Designing a minibinder against bacterial CMP deaminase

Target sequence: MADWDQRFMELAGFVAGWSKDRSRQVGCVIVAPDNSLRSIGFNGFPRGLNDDHDHRHERPAKYFWTEHAERNAIYAAARNGIPLAGCRMYLPWFPCVDCARAIVQAGIAELVSLAPDFSDPQWGEGFRVSVDLLEEAGVAVRFISTP

Starting binder sequence: SEENRRELQGVSFVVRTLRDVKAAEAEGHISGEVREGAREALAAAQELLEAAKARGSPILQEIDRRRIERLREVLAQ

Backbone model:
Amino acid sequence: MADWDQRFMELAGFVAGWSKDRSRQVGCVIVAPDNSLRSIGFNGFPRGLNDDHDHRHERPAKYFWTEHAERNAIYAAARNGIPLAGCRMYLPWFPCVDCARAIVQAGIAELVSLAPDFSDPQWGEGFRVSVDLLEEAGVAVRFISTP
Amino acid sequence: SEENRRELQGVSFVVRTLRDVKAAEAEGHISGEVREGAREALAAAQELLEAAKARGSPILQEIDRRRIERLREVLAQ
């Protein structure tokens, strides 16, 4: 199993490269317990929206237009009728509380991520709450080192 | 960092222990093993509270204080 965690984290990194986000490019990979691929996603504007507008990529406006990699991966599966219950998610950037709730509701059984930085002045509190939420919901949370 | 990893492990341990305690209470019996786990989790929760205080986070402090209160109640039974 050890090599598969690195392979899927690398795949998430590759998928992140598809993002047009100008500040942070994030990818997400969802696999079944047998390691078969179920979904991918990257952060960006929802399907059909014009993402060539400079102002939509700038803070704070970008928070109205941009969807998170993990939610995009979940909704891509939903659009294709692919169940995610029991699946494992690879997400390099640890999820905010909002996305942690989505991960729970999608039935994801396990999250593999890089460790969040609890000391981050902007995100650290939320990351701690996300860990608490995921653990309480019974989502297995594992952290790996960068390749 | 090492502090970050230790904090993460502490959260996971405290949450899992509280789940074990809840399951044991539903069965009507808290074994010595579950009780010893609760004692260890109390120490971990106290460390988490100190980290929350150092960050100045009322939300995290409330979470950790409630868990400490719950574990103390279990250990007093």

All structures and effects on binding described here are computed predictions, untested by experiment.

1. Problem: The starting binder is the first incumbent, the design to beat. What follows from changing its leucine 8 to tryptophan and valine 11 to glutamate in helix 1, and arginine 55 to valine in helix 2? Solution: Predicted affinity decreases sharply, and no reliable pose emerges. In the incumbent, Leu8 and Arg55 touch target Phe118, while Val11 rests against target Arg128, Val131 and Asp132. Glutamate may repel Asp132, but the three effects cannot be separated.

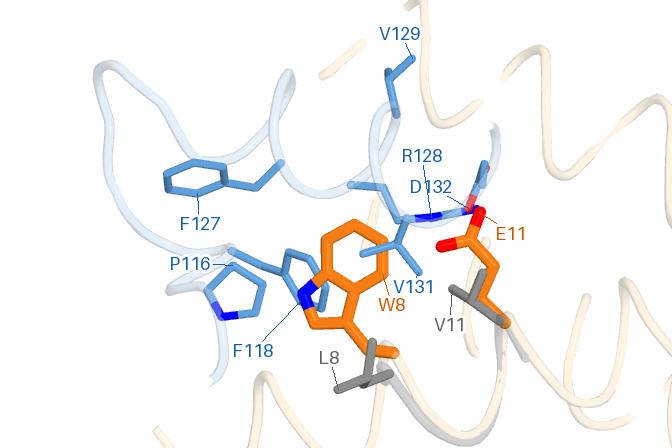
Leucine 8 to tryptophan and valine 11 to glutamate, overlaid on the incumbent's pose, with old side chains gray, new ones orange and target residues, including Phe118 and Asp132, blue. Dashes in these pictures mark polar contacts in a single prediction; a bond that most other predictions lack is treated as absent in the text.

2. Problem: What does aspartate 64 to glutamate do in helix 3? Solution: It brings a large predicted loss, with the binder's placement uncertain. Asp64 forms a salt bridge with target Arg128. Glutamate keeps the charge but adds a methylene group, so reach probably matters here.

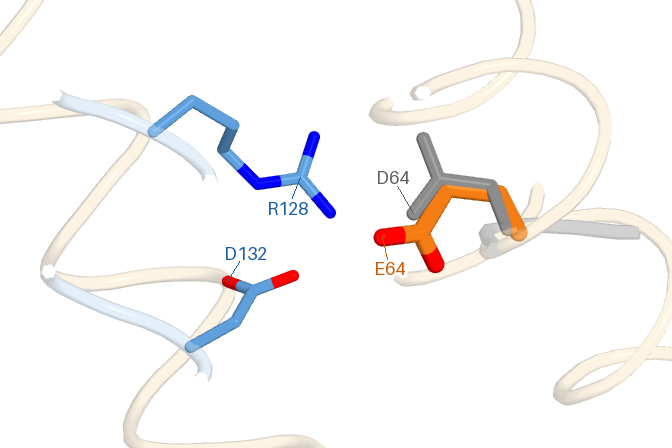
Aspartate 64 to glutamate, overlaid on the incumbent's pose beside target Arg128 and Asp132.

3. Problem: How do asparagine 4 to phenylalanine and arginine 16 to lysine in helix 1 fare with isoleucine 63 to leucine in helix 3? Solution: Predicted affinity is much lower, and the new contacts are unclear. Asn4 hydrogen-bonds to the backbone of target Pro116 and Phe118, which a phenylalanine side chain cannot do. Lysine might also reproduce Arg16's salt bridge to target Glu135 poorly. Ile63 only grazes the target.

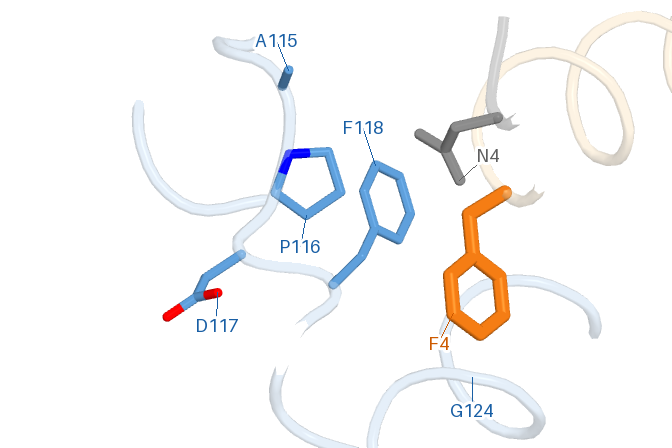
Asparagine 4 to phenylalanine, near target Pro116, Asp117 and Phe118.

4. Problem: What about valine 11 to aspartate, arginine 55 to methionine and, in helix 3, leucine 60 to tyrosine? Solution: The predicted loss is large, leaving no dependable pose. Aspartate puts an acid near target Asp132, methionine removes a positive charge, and tyrosine may be too bulky where Leu60 meets target Glu125 and Arg128. Any of these could contribute.

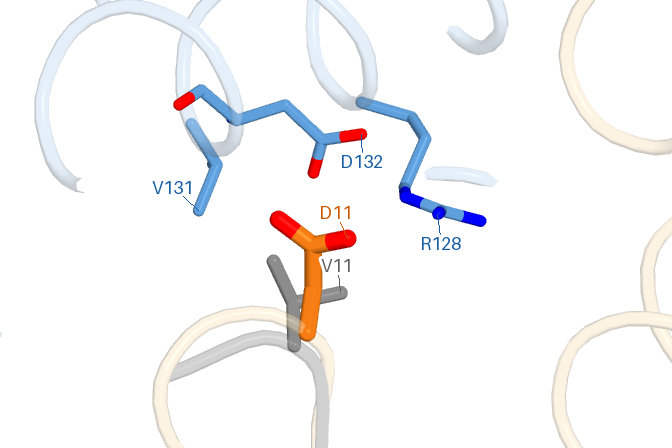
Valine 11 to aspartate, overlaid on the incumbent's pose by target Arg128, Val131 and Asp132.

5. Problem: What comes of asparagine 4 to aspartate with isoleucine 63 to valine? Solution: Predicted affinity is about unchanged, so the incumbent stays. Asp4 keeps the hydrogen bond to target Phe118, loses the one to Pro116 and sits near the like charge of Asp117. Val63 remains peripheral. New contacts, including a salt bridge from binder Glu7 to target Arg128, may offset the costs.

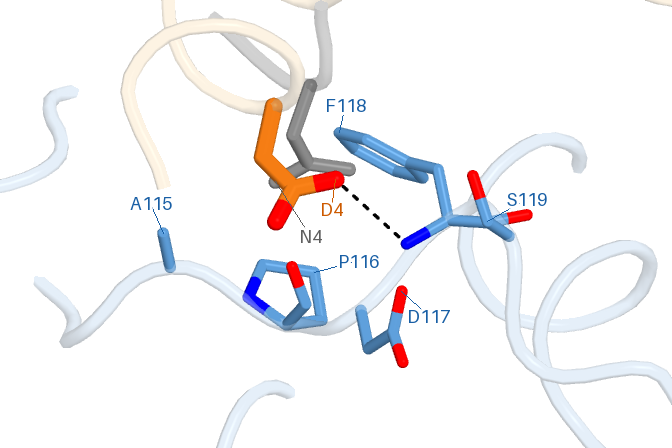
Asparagine 4 to aspartate, beside target Pro116, Asp117 and Phe118.

6. Problem: How does leucine 8 to phenylalanine fare with isoleucine 63 to asparagine? Solution: Predicted affinity stays roughly level, and neither substitution is kept. Phe8 retains leucine's contacts with target Phe118 and Phe143 and adds Val131 and Val141, while Asn63 hydrogen-bonds to target Asp132. The contacts do not explain why these additions bring no benefit.

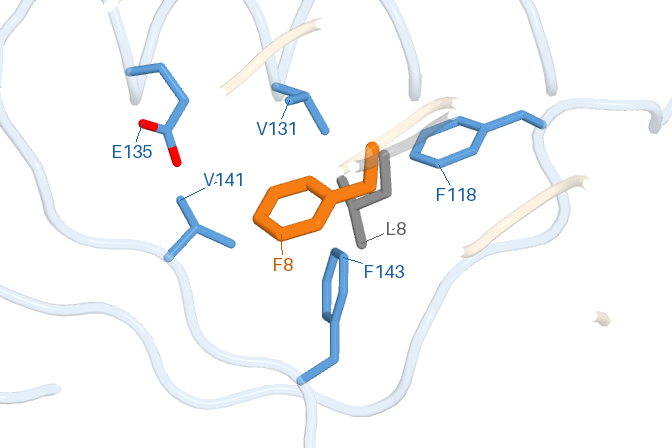
Leucine 8 to phenylalanine, among target Phe118, Val131, Val141 and Phe143.

7. Problem: What is the effect of arginine 55 to glutamate alone? Solution: Predicted affinity decreases, and the pose becomes uncertain. Arg55 lies against target Phe118 and hydrogen-bonds to its backbone. Glutamate lacks arginine's hydrogen-bond donors, and its charge probably suits this acid-rich site poorly.

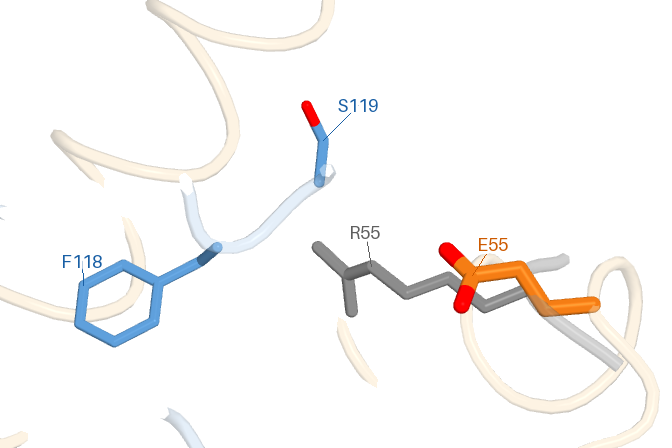
Arginine 55 to glutamate, next to target Phe118 and Ser119.

8. Problem: What happens with leucine 8 to tyrosine, valine 11 to leucine and, in the loop before helix 3, serine 57 to asparagine? Solution: Predicted affinity is far lower, with no trustworthy placement. All three side chains grow. That could crowd helix 1 against the target or disturb the hydrogen bond Ser57 makes with target Glu125.

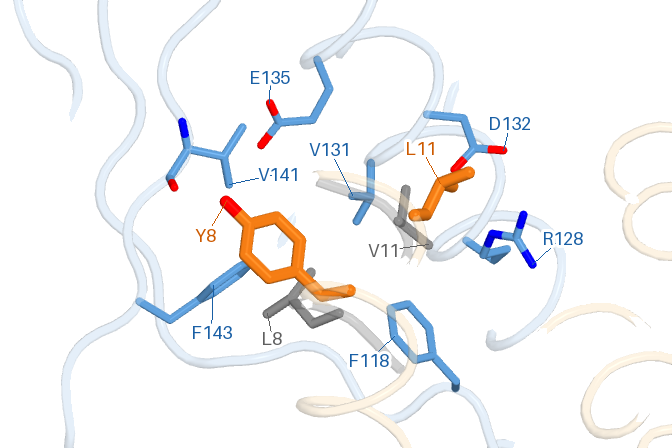
Leucine 8 to tyrosine and valine 11 to leucine, overlaid on the incumbent's pose near target Phe118, Val131 and Phe143.

9. Problem: Where do asparagine 4 to valine, arginine 16 to histidine and arginine 55 to threonine lead? Solution: They give a predicted loss and an unsettled pose. Valine's side chain cannot replace Asn4's hydrogen bonds to the target backbone. Histidine and threonine, shorter and largely uncharged, may fall short of the arginines' target partners, Glu135 and Phe118.

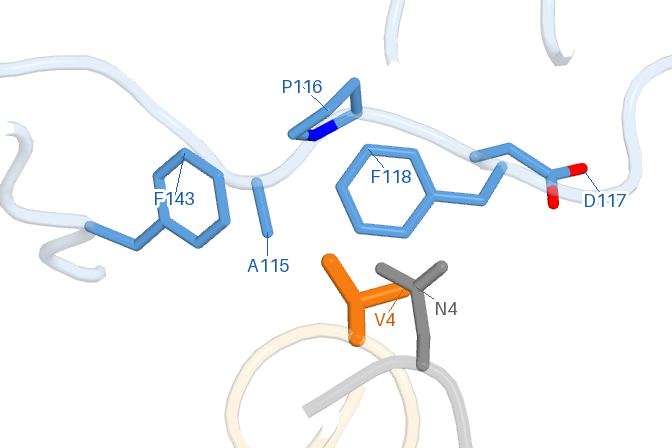
Asparagine 4 to valine, near target Pro116, Phe118 and Phe143.

10. Problem: How does the binder respond to arginine 16 to proline with arginine 55 to leucine? Solution: Predicted affinity decreases greatly, and the complex cannot be modeled with confidence. Proline gives up the salt bridge to target Glu135 and may distort helix 1. Leucine could still touch target Phe118, but offers neither charge nor a side-chain hydrogen bond.

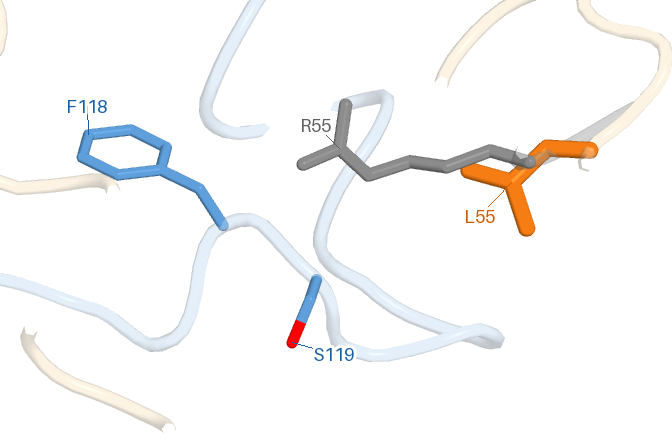
Arginine 55 to leucine, beside target Phe118 and Ser119.

11. Problem: What does serine 12 to isoleucine do in helix 1? Solution: It yields a large predicted gain, and this design becomes the incumbent. Ser12 hydrogen-bonds to target Glu135, whereas Ile12 packs against it. Binder Arg19 also trades a hydrogen bond to that glutamate's backbone for packing against target Glu136. Glutamate has a nonpolar stem, and covering it may be worth more than a hydrogen bond that competes with water.

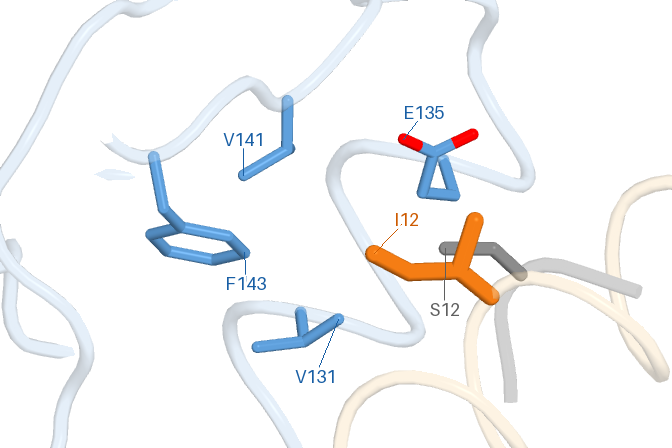
Serine 12 to isoleucine, with target Val131, Glu135, Val141 and Phe143.

12. Problem: With Ile12 in place, what follows from valine 11 to isoleucine, alanine 44 to threonine and leucine 60 to asparagine? Solution: Predicted affinity is much lower, and the pose is in doubt. Isoleucine may overfill Val11's space against target Arg128 and Val131, while polar asparagine may lose Leu60's packing against target Glu125 and Arg128. Ala44, in helix 2, has no consistent target contact.

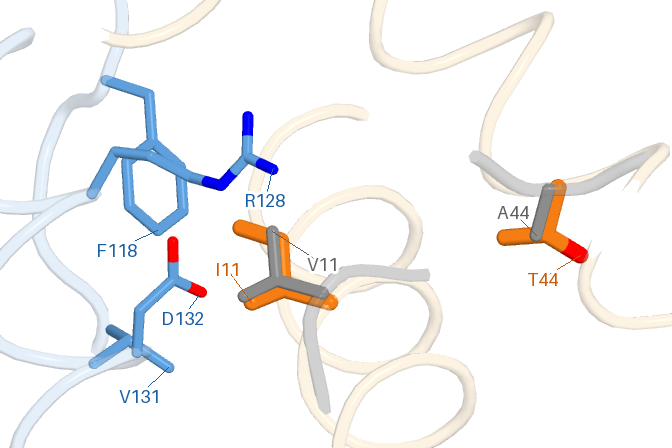
Valine 11 to isoleucine and alanine 44 to threonine, shown with target Arg128, Val131 and Asp132.

13. Problem: What about leucine 60 to isoleucine with isoleucine 63 to methionine? Solution: Predicted affinity increases, and both substitutions carry forward. Ile60 keeps the contacts with target Glu125 and Arg128. Met63 settles against target Asp132, which Ile63 only brushes, and binder Arg67 now packs there too. Methionine's reach is a plausible cause, though neither substitution is tested alone.

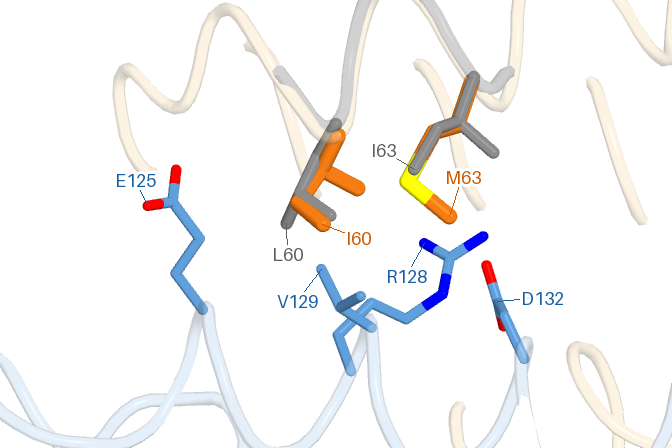
Leucine 60 to isoleucine and isoleucine 63 to methionine, facing target Glu125, Arg128, Val129 and Asp132.

14. Problem: How does arginine 55 to valine fare with methionine 63 to asparagine? Solution: A large predicted loss follows, without a reliable pose. Met63's packing against target Asp132 and Arg55's hydrogen bond to target Phe118 are both at stake. Asn63 is tolerated in design 6, which casts suspicion on Val55, although there it replaces isoleucine rather than methionine.

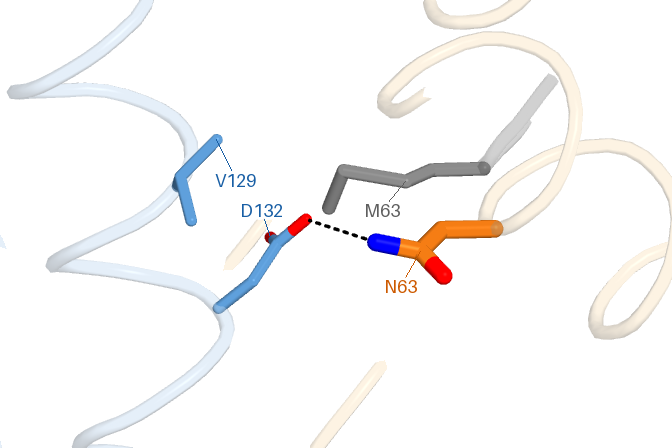
Methionine 63 to asparagine, near target Val129 and Asp132.

15. Problem: What comes of arginine 5 to glutamate in helix 1 and glycine 37 to alanine in helix 2? Solution: Predicted affinity is lower. Neither original residue touches the target consistently, nor does Ala37. Glu5 gains contact with target Phe143 and a hydrogen bond to Ser145, while binder Val11 loses contact with target Phe118. These mixed changes do not clearly explain the result.

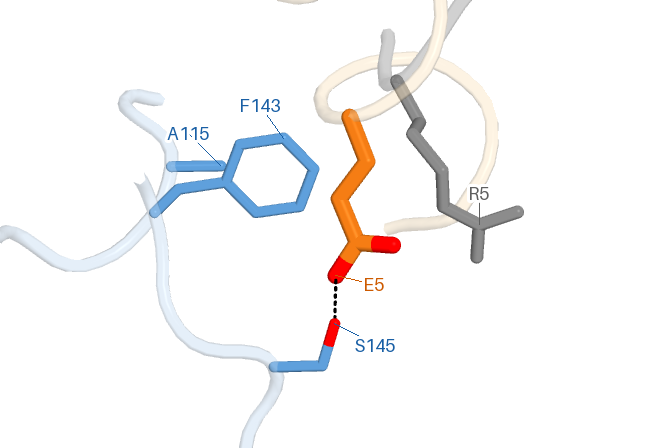
Arginine 5 to glutamate, with target Ala115, Phe143 and Ser145.

16. Problem: What happens with aspartate 20 to alanine, arginine 55 to lysine and glutamate 62 to arginine, one in each helix? Solution: Predicted affinity is higher, making this design the incumbent. Lys55 lacks arginine's hydrogen bond but lies against target Phe118 and Ser119. Positions 20 and 62 make no lasting target contact before or after. A more positive binder may suit this acidic site, but no single substitution can take the credit.

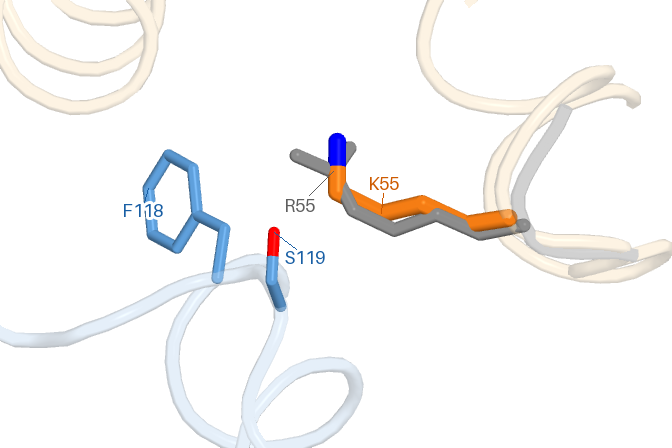
Arginine 55 to lysine, alongside target Phe118 and Ser119.

17. Problem: What is the effect of arginine 16 to leucine alone? Solution: Predicted affinity decreases steeply, and the binder has no assured placement. Arg16 both packs against target Glu135 and forms a salt bridge with it. Leucine could offer only packing, which suggests that arginine's charge or reach is important.

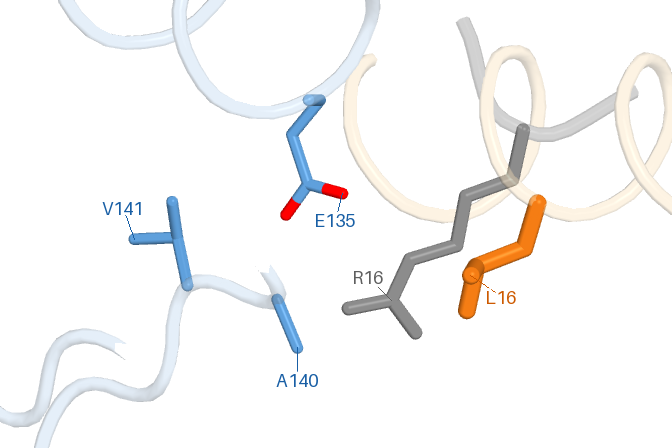
Arginine 16 to leucine, near target Glu135, Ala140 and Val141.

18. Problem: Where do glutamate 7 to lysine in helix 1, leucine 8 to isoleucine and isoleucine 60 to leucine lead? Solution: The result is a predicted loss. Lys7 only skims target Phe118, where Glu7 packs, and Ile8 loses Leu8's contact with target Ala115. Binder Lys55 moves from target Phe118 and Ser119 to Asp120 and Glu125, while Leu60 keeps Ile60's partners. Looser packing around Phe118 may outweigh any benefit from added positive charge.

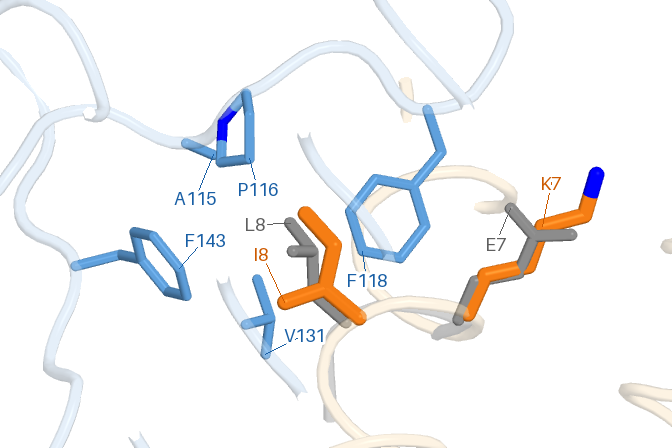
Leucine 8 to isoleucine and glutamate 7 to lysine, by target Ala115, Pro116, Phe118 and Phe143.

19. Problem: How does arginine 16 to methionine fare with arginine 67 to leucine in helix 3? Solution: Predicted affinity is far lower, and the new contacts cannot be assigned. Arg16 and Arg67 form salt bridges with target Glu135 and Asp132, respectively, and neither replacement can. Design 17 suggests that losing Arg16 could suffice, so Arg67's share is unknown.

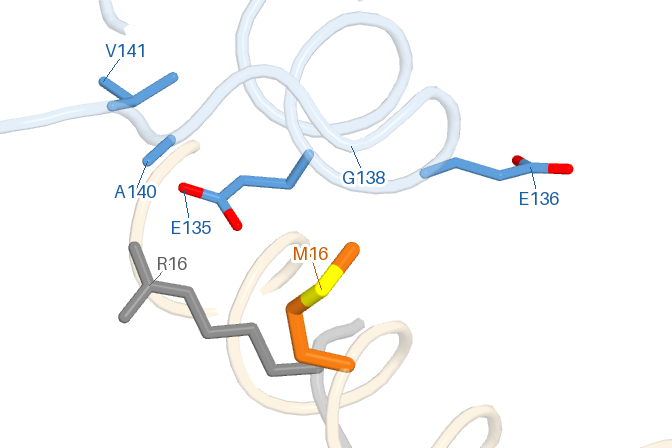
Arginine 16 to methionine, overlaid on the incumbent's pose near target Glu135 and Glu136.

Design 16 is the best overall, with a confidently modeled interface and much higher predicted affinity than the starting binder. It carries the new residues Ile12, Ala20, Lys55, Ile60, Arg62 and Met63.

Final binder sequence: SEENRRELQGVIFVVRTLRAVKAAEAEGHISGEVREGAREALAAAQELLEAAKAKGSPIIQRMDRRRIERLREVLAQ

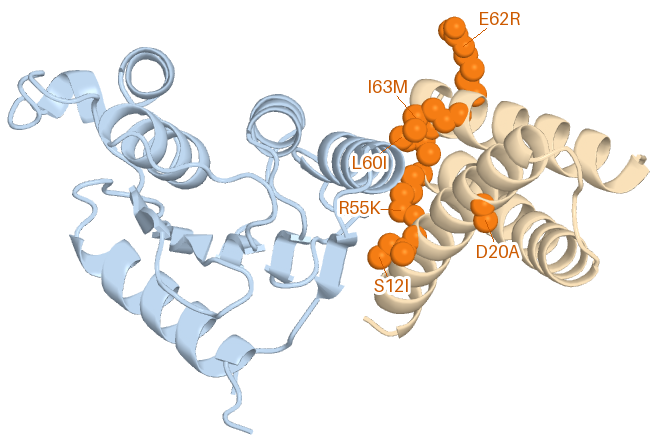
The whole final complex, with the target pale blue, the binder pale orange and side chains that differ from the start as orange spheres.

The predictions favor a nonpolar face on binder helix 1: Leu8 against target Phe118 and Phe143, compact Val11 against target Arg128, Val131 and Asp132, and Ile12 and Val15 against target Glu135. Ile12 gives the clearest single predicted gain. On helix 3, Ile60 and Met63 are favored as a pair, covering target Glu125, Arg128 and Asp132.

Around this packing, the favored designs keep salt bridges from binder Arg16, Asp64 and Arg67 to target Glu135, Arg128 and Asp132, respectively, with the best evidence for the first two. They also keep hydrogen bonds from Asn4 to the target backbone and from Ser57 to target Glu125, and a long, positive side chain at position 55 beside target Phe118.

The predictions disfavor replacing binder Arg16, lengthening Asp64 or making position 55 acidic. Acidic or larger residues at position 11 and neutral ones at 55 also look risky, although they appear only alongside other substitutions.